Q: The target is a CsbD family protein from Actinomycetota: MGFTDKAKELANKTADAAQKGAKDARDKGEKLMLQRKLNASAEELGHVVYRQHEGMTGLDDEVNRLVAEMKALQAEIDAIPV

The starting binder is a nanobody: DVQLVESGGGLVQPGGSLRLSCAYSGSISSIRTVDWYRQAPGKERELVAGITFKDDPGADSTNYADSVKGRFTISRDSAKNTVYLQMNSLKPEDTAVYYCNAYVRGPNGFRHYWGQGTQVTVSS

Structure prediction before any mutation:
Amino acid sequence: MGFTDKAKELANKTADAAQKGAKDARDKGEKLMLQRKLNASAEELGHVVYRQHEGMTGLDDEVNRLVAEMKALQAEIDAIPV
Amino acid sequence: DVQLVESGGGLVQPGGSLRLSCAYSGSISSIRTVDWYRQAPGKERELVAGITFKDDPGADSTNYADSVKGRFTISRDSAKNTVYLQMNSLKPEDTAVYYCNAYVRGPNGFRHYWGQGTQVTVSS
């Protein structure tokens, strides 16, 4: 392998590493955003349960919706490789 | 921040009707729920009715305490930035100061905002 061939090989490996690093950063950002959405859904669920405890009725569908939302968000988080 | 102004209270005979308004302003896109509470003299404040805001206002969900089911209706007019509490078949037991409360998504979690209250008096 000549000097020019080694330089090309290093440039390709450097470009591949940079592209993987950029994807990993985007995936980590998406995962953080989804975790924040999950935490917000959990906080909202706490508010719904508080309203039930205070005597408000007809909230079971909202509880079920929020639990389903949290399950879906967890599945999205789990699907991200980083 | 969110500001809330209640109006529409007054004196009404038993069996009568009133409509309360809760006008909201400020960071209104972050409002998740608007609830009506009431407090009678010497009693603890109690939750009466609530509306959960959806992205599609026609999909809003509404919920009631048992003591007012079938008599009170909560609704939203998003064009006027107002939540209403229609109170029918009023009873002396409904006499209280009525407050609206907004539950609002902020950068560090949810916060409650309160209005000043409006007096409802049901008396002969």
């Amino acid at each position: 392998m000549g000097f020019t061939d080694k330089a090309k090989e290093l440039a390709n490996k450097t470009a591949d590493a940079a592209q993987k690093g950029a994807k990993d950063a985007r995936d980590k950002g998406e995962k953080l955003m989804l975790q924040r959405k999950l935490n917000a859904s959990a906080e909202e669920l706490g508010h719904v349960v508080y309203r039930q405890h205070e005597g408000m009725t007809g909230l079971d569908d909202e509880v079920n919706r929020l639990v389903a939302e949290m399950k879906a968000l967890q599945a999205e988080i789990d699907a991200i490789p980083v | 921040d969110v500001q809330l102004v209640e109006s529409g209270g007054g004196l009404v005979q038993p069996g009568g009707s009133l409509r309360l308004s809760c006008a909201y302003s400020g960071s209104i896109s972050s409002i998740r729920t608007v609830d009506w509470y009431r407090q009678a003299p010497g009693k603890e404040r109690e939750l009466v009715a609530g509306i959960t805001f959806k992205d599609d206002p026609g999909a809003d969900s509404t919920n009631y305490a048992d003591s007012v089911k079938g008599r009170f209706t909560i609704s939203r007019d998003s064009a006027k930035n107002t939540v209403y509490l229609q109170m029918n078949s009023l009873k002396p037991e409904d006499t209280a100061v009525y407050y609206c409360n907004a539950y609002v998504r902020g950068p560090n979690g949810f916060r409650h905002y309160w209005g000043q209250g409006t007096q409802v008096t049901v008396s002969s």

Where is the site?

A: It covers helical target residues from Ala40 to Glu54 and from Leu59 to Leu66, plus the loop between. The starting nanobody has no reliable pose. Numbering runs sequentially along each chain, without an antibody scheme. All structures and outcomes here are computed predictions, not assay measurements.

Q: What is the verdict on D35W in CDR1 with K54E in CDR2: tighter, looser or the same?

A: Looser, by prediction, so the start remains the incumbent, the best design so far. Neither version docks convincingly, so contacts cannot explain the difference.

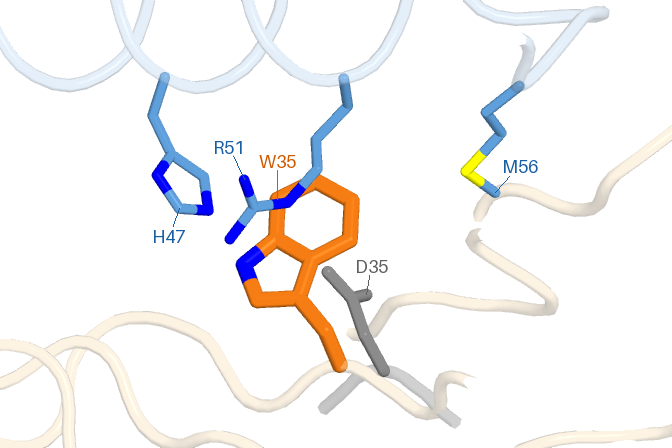
D35W is shown with the old side chain gray, the new one orange, and target His47, Arg51 and Met56 blue. Here and below, any dashes link polar atoms that lie close in one sampled model; a bond that most other predictions lack is treated as absent in the text.

Q: Does R32M, in CDR1, raise, lower or preserve binding?

A: It roughly preserves predicted binding. Trading a positive charge for a flexible, nonpolar side chain leaves the pose uncertain, and the incumbent stays.

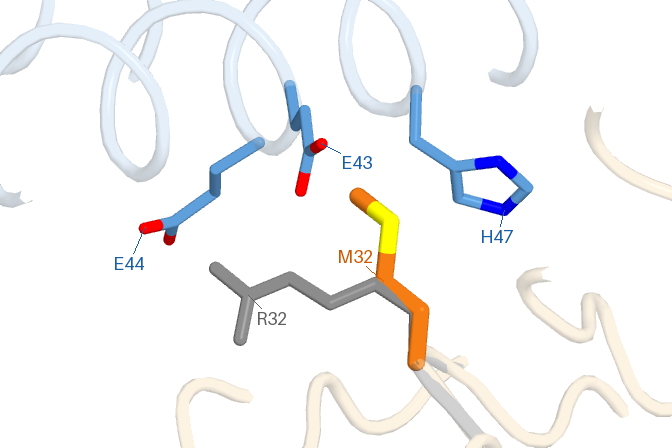
R32M appears beside target Glu43, Glu44 and His47, with the old binder laid onto the new pose.

Q: Suppose I claim that R32Y beats the incumbent. Do you agree?

A: I agree: it is predicted to bind far better, and becomes the incumbent. A defined pose emerges, with binder Tyr32 resting against target Glu44 and His47. Since methionine did not help, the gain probably comes from tyrosine's broad ring more than from removing the charge.

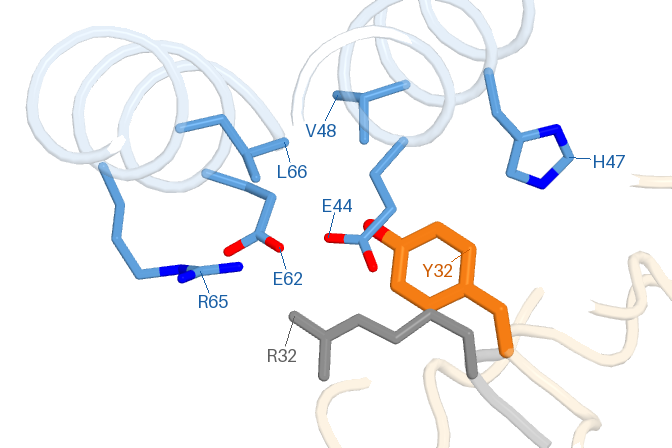
R32Y is shown among target Glu44, His47, Val48 and Glu62.

Q: What is your verdict on Y32N?

A: Looser in the model. Binder Asn32 touches and hydrogen-bonds to target Glu44 but gives up His47. Binder Thr33 loses its hold on target His47 and Arg51, and binder Phe110 its backbone hydrogen bond to target Glu43. A new bond from binder Tyr103 to that glutamate's backbone apparently cannot compensate. The ring may support its neighbours' contacts too.

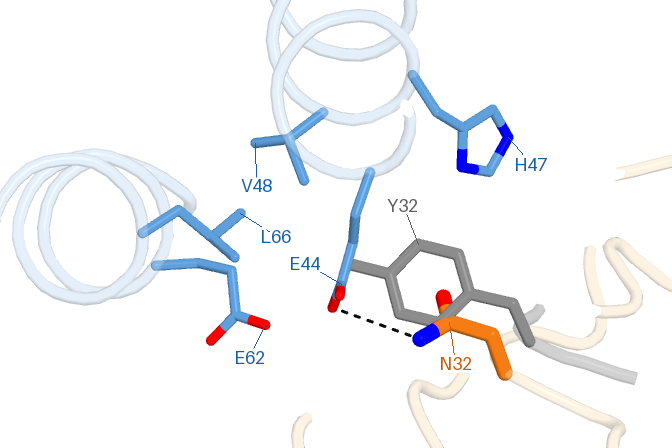
Y32N is shown with target Glu44, His47 and Val48.

Q: What does Y32R with T52L, in CDR2, do to binding?

A: It lowers predicted binding sharply, leaving no dependable pose. Binder Tyr32 lay against target Glu44 and His47, while binder Thr52 hydrogen-bonded to target Arg51, which a leucine side chain cannot do. Restoring the starting arginine could explain the drop alone, so leucine's share is unknown.

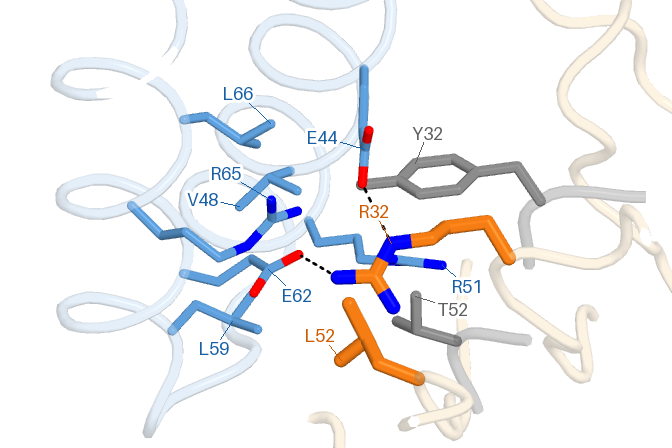
Y32R and T52L appear with target Glu44, Val48, Arg51 and Glu62.

Q: Agree or disagree: Y32D with H112L, in CDR3, makes a better binder?

A: Disagree; it is expected to bind far worse, and cannot be placed reliably. Binder His112 only grazed target His47. Replacing binder Tyr32 with an acid near target Glu44 seems the likelier cause, though the mutations are not separated.

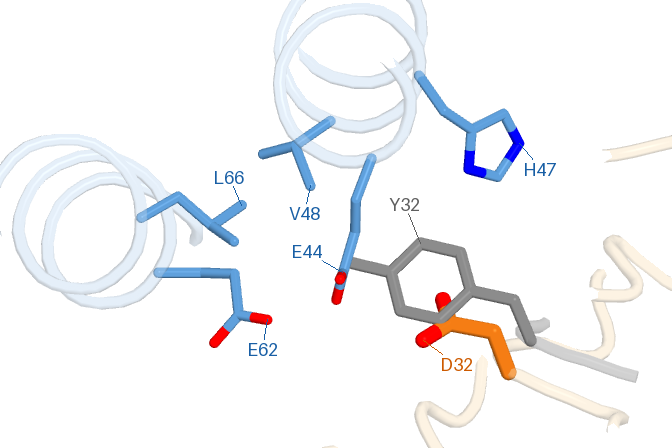
Y32D is shown near target Glu44, His47 and Glu62.

Q: Is K54H tighter, looser or the same?

A: About the same, as computed. Binder Lys54 sits near the similarly charged target Arg65, whereas histidine makes no lasting contact. Easing that possible repulsion brings no clear benefit, so lysine stays.

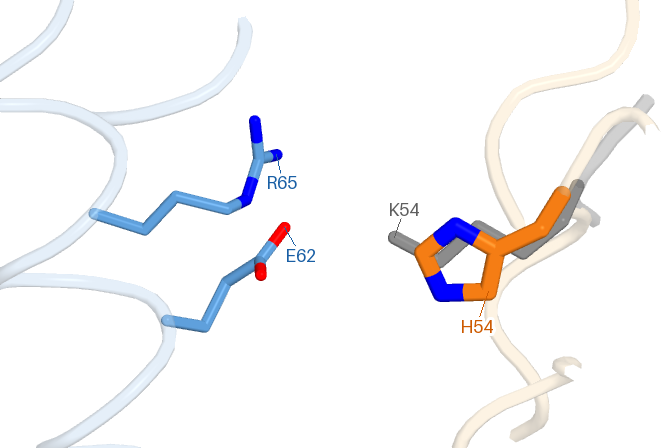
K54H appears with target Glu62 and Arg65.

Q: Does F110H, in CDR3, raise, lower or preserve binding?

A: It raises predicted binding, and this mutant becomes the incumbent. Like phenylalanine, binder His110 lies against target Glu43 and Glu44 and bonds to Glu43 through its backbone. It adds contact with target Ala40 and hydrogen bonds to both glutamates. A ring bearing hydrogen-bond donors seems well suited to this acidic patch.

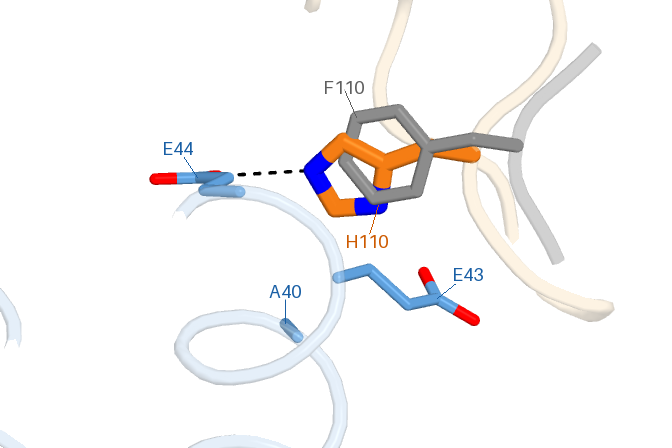
F110H is shown beside target Ala40, Glu43 and Glu44.

Q: Say I claim that I51W, in CDR2, with H110R improves on that.

A: I disagree; modelled binding is far worse, with no settled pose. Binder Ile51 only brushed target Arg51, and tryptophan may be too bulky there. Arginine complements the target glutamates in charge but may not reproduce the fit of binder His110. Either mutation could be responsible.

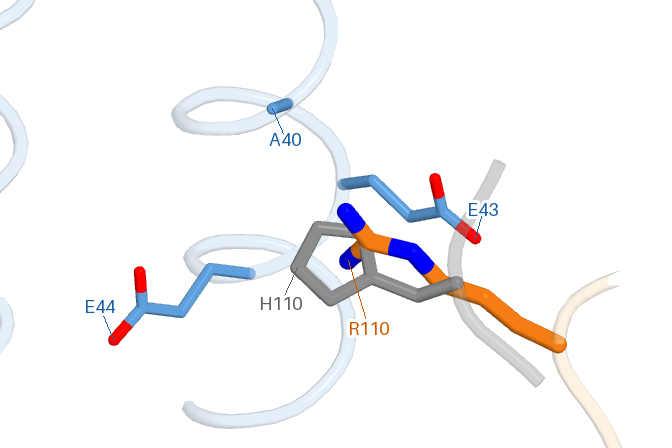
H110R appears with target Ala40, Glu43 and Glu44.

Q: And the verdict on D55N, in CDR2?

A: Much the same predicted binding, so it is not kept. Neither the acid nor the amide engages the target steadily, which probably explains the indifference.

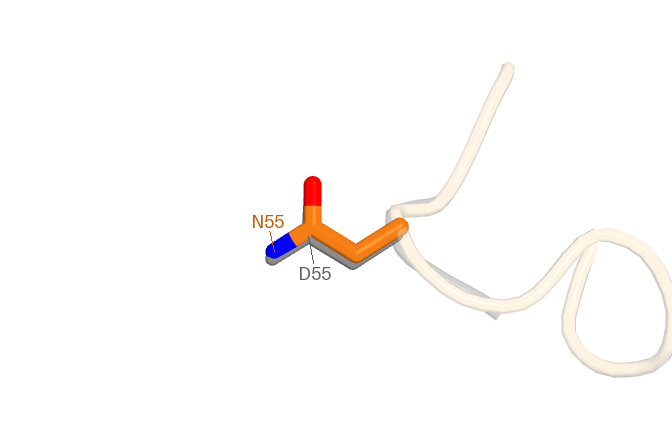
D55N is shown with no target residue near enough to draw.

Q: How does Y103H, in CDR3, affect binding?

A: It lowers computed binding greatly. Binder Tyr103 leans on target His47, and with histidine the whole pose becomes uncertain. The smaller, more polar ring may offer too little packing surface.

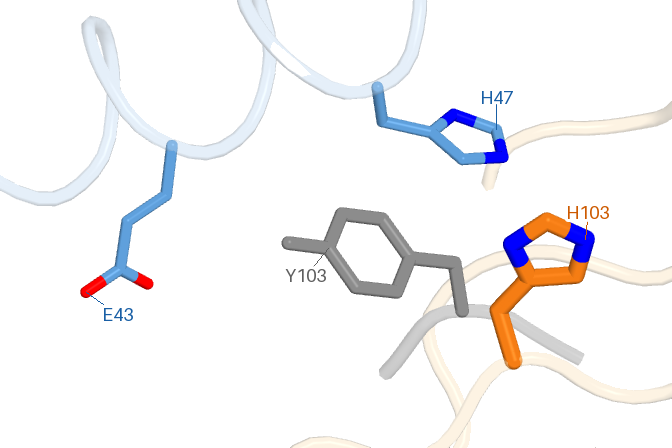
Y103H is shown beside target Glu43 and His47.

Q: Would you agree that Y32T with H110Y outdoes the incumbent?

A: No, it is predicted to bind far worse, without a credible pose. In the incumbent, binder Tyr32 covers target Glu44, His47 and Val48 and hydrogen-bonds to Glu62. Threonine probably lacks that reach, while tyrosine may not fit where binder His110 meets the glutamates. Their separate costs are unknown.

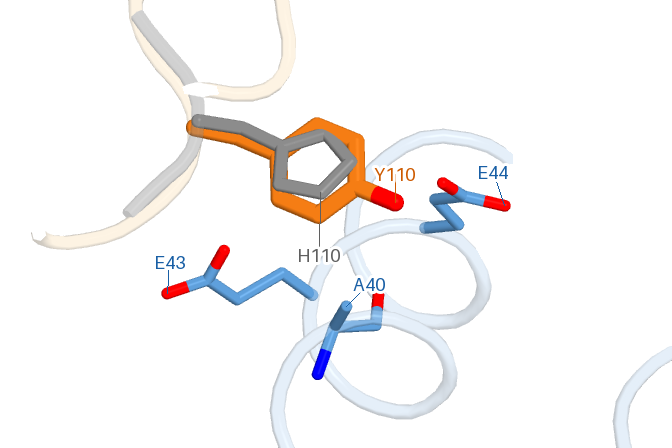
H110Y appears with target Ala40, Glu43 and Glu44, with the mutant laid onto the earlier design's pose.

Q: Tighter, looser or the same for Y32N with G50N, in CDR2?

A: Far looser, by prediction, and the placement becomes unreliable. Y32N was already unfavorable alone. Binder Gly50 lightly touches target Arg51 and Met56, so a side chain there might add crowding.

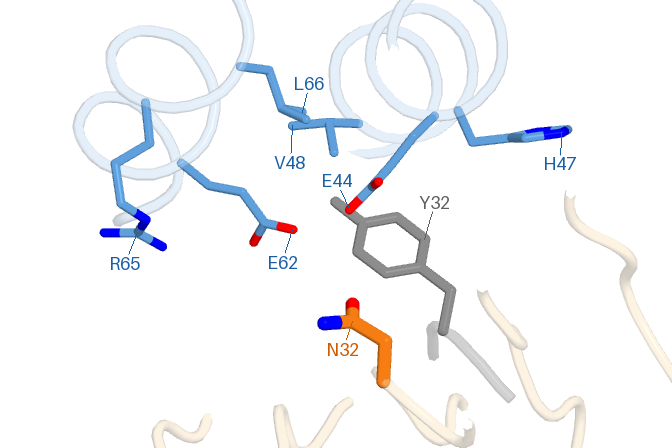
Y32N is shown among target Glu44, His47, Val48 and Glu62.

Q: Do R105E and G106E together, in CDR3, raise, lower or preserve binding?

A: They raise predicted binding, and both join the incumbent. The contacts do not explain it. Binder Arg105 formed a salt bridge with target Glu44, where Glu105 now puts like charges close together. Binder position 106 has no persistent contact before or after. Neither mutation can be credited alone.

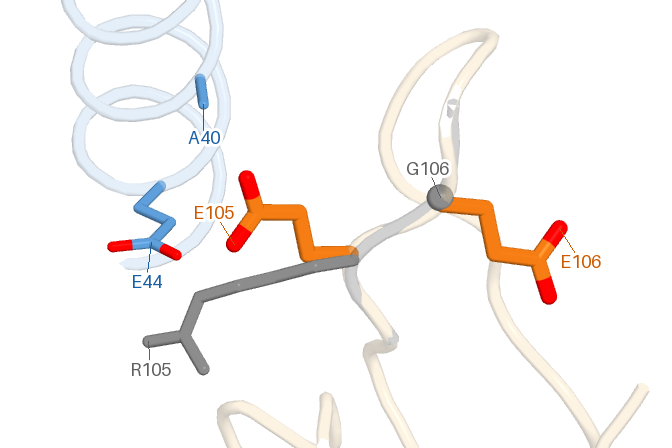
R105E and G106E appear with target Ala40 and Glu44.

Q: My claim is that I51Q with H110Q binds better. Agree or disagree?

A: Disagree; it binds far worse in the model, and the pose shifts. Binder Gln110 lacks histidine's contacts, and binder Tyr32 leaves target Glu44, His47 and Val48. Binder Gln51 gains a backbone hydrogen bond to target Arg51, while binder Tyr37, Thr52 and Lys54 find polar partners in target Glu54, Arg51 and Glu44, respectively. These apparently cannot replace what the two rings supplied.

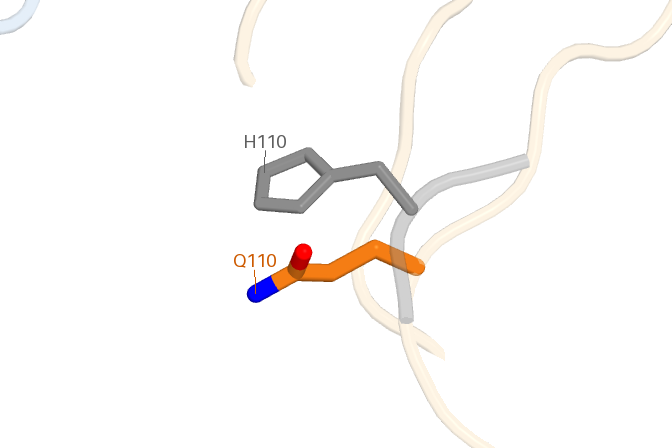
H110Q is shown with the old binder laid onto the new pose and no target residue within drawing range.

Q: What is the verdict on D35Q?

A: Far looser, as predicted, with no trustworthy pose. Binder Asp35 forms a salt bridge with target Arg51. Glutamine is neutral and longer, suggesting that the charge, the short reach or both matter.

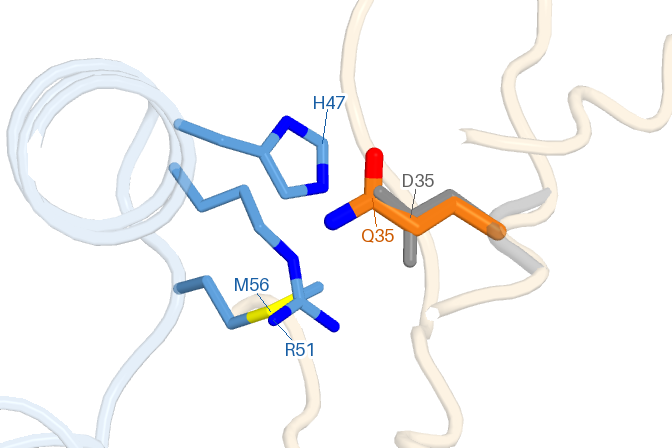
D35Q appears with target His47, Arg51 and Met56, with the mutant laid onto the earlier design's pose.

Q: Which design is best overall?

A: The one carrying R32Y, R105E, G106E and F110H, which has a confidently modelled interface and is predicted to bind far better than the start: DVQLVESGGGLVQPGGSLRLSCAYSGSISSIYTVDWYRQAPGKERELVAGITFKDDPGADSTNYADSVKGRFTISRDSAKNTVYLQMNSLKPEDTAVYYCNAYVEEPNGHRHYWGQGTQVTVSS

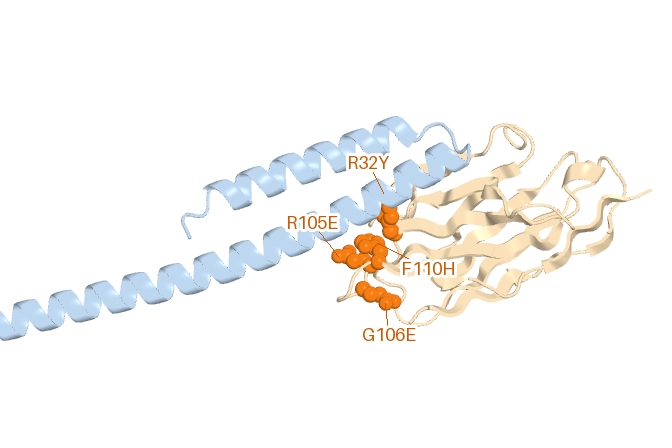
The final complex shows the target pale blue, the binder pale orange, and side chains that differ from the start as orange spheres.

Q: What does this target want from a binder?

A: The predictions favor rings along the helix bearing target Glu43, Glu44 and His47: tyrosines at binder positions 32 and 103 for packing, and histidine at 110 for packing plus hydrogen bonds. They also favor binder Asp35 opposite target Arg51. Glutamates at binder positions 105 and 106 are favored as a pair, for unclear reasons.

Other modelled contacts go untested by mutation. Binder Thr33 meets target His47 and Arg51, while the binder's framework residues Leu47, Asn63, Tyr64 and Lys69 engage the target loop around Met56 and Thr57.

The predictions disfavor shrinking either key tyrosine or swapping binder Asp35 for glutamine. Nor do they support simply aiming positive charge at this acidic site: designs with arginine at binder position 32 or 110 all lack a reliable pose.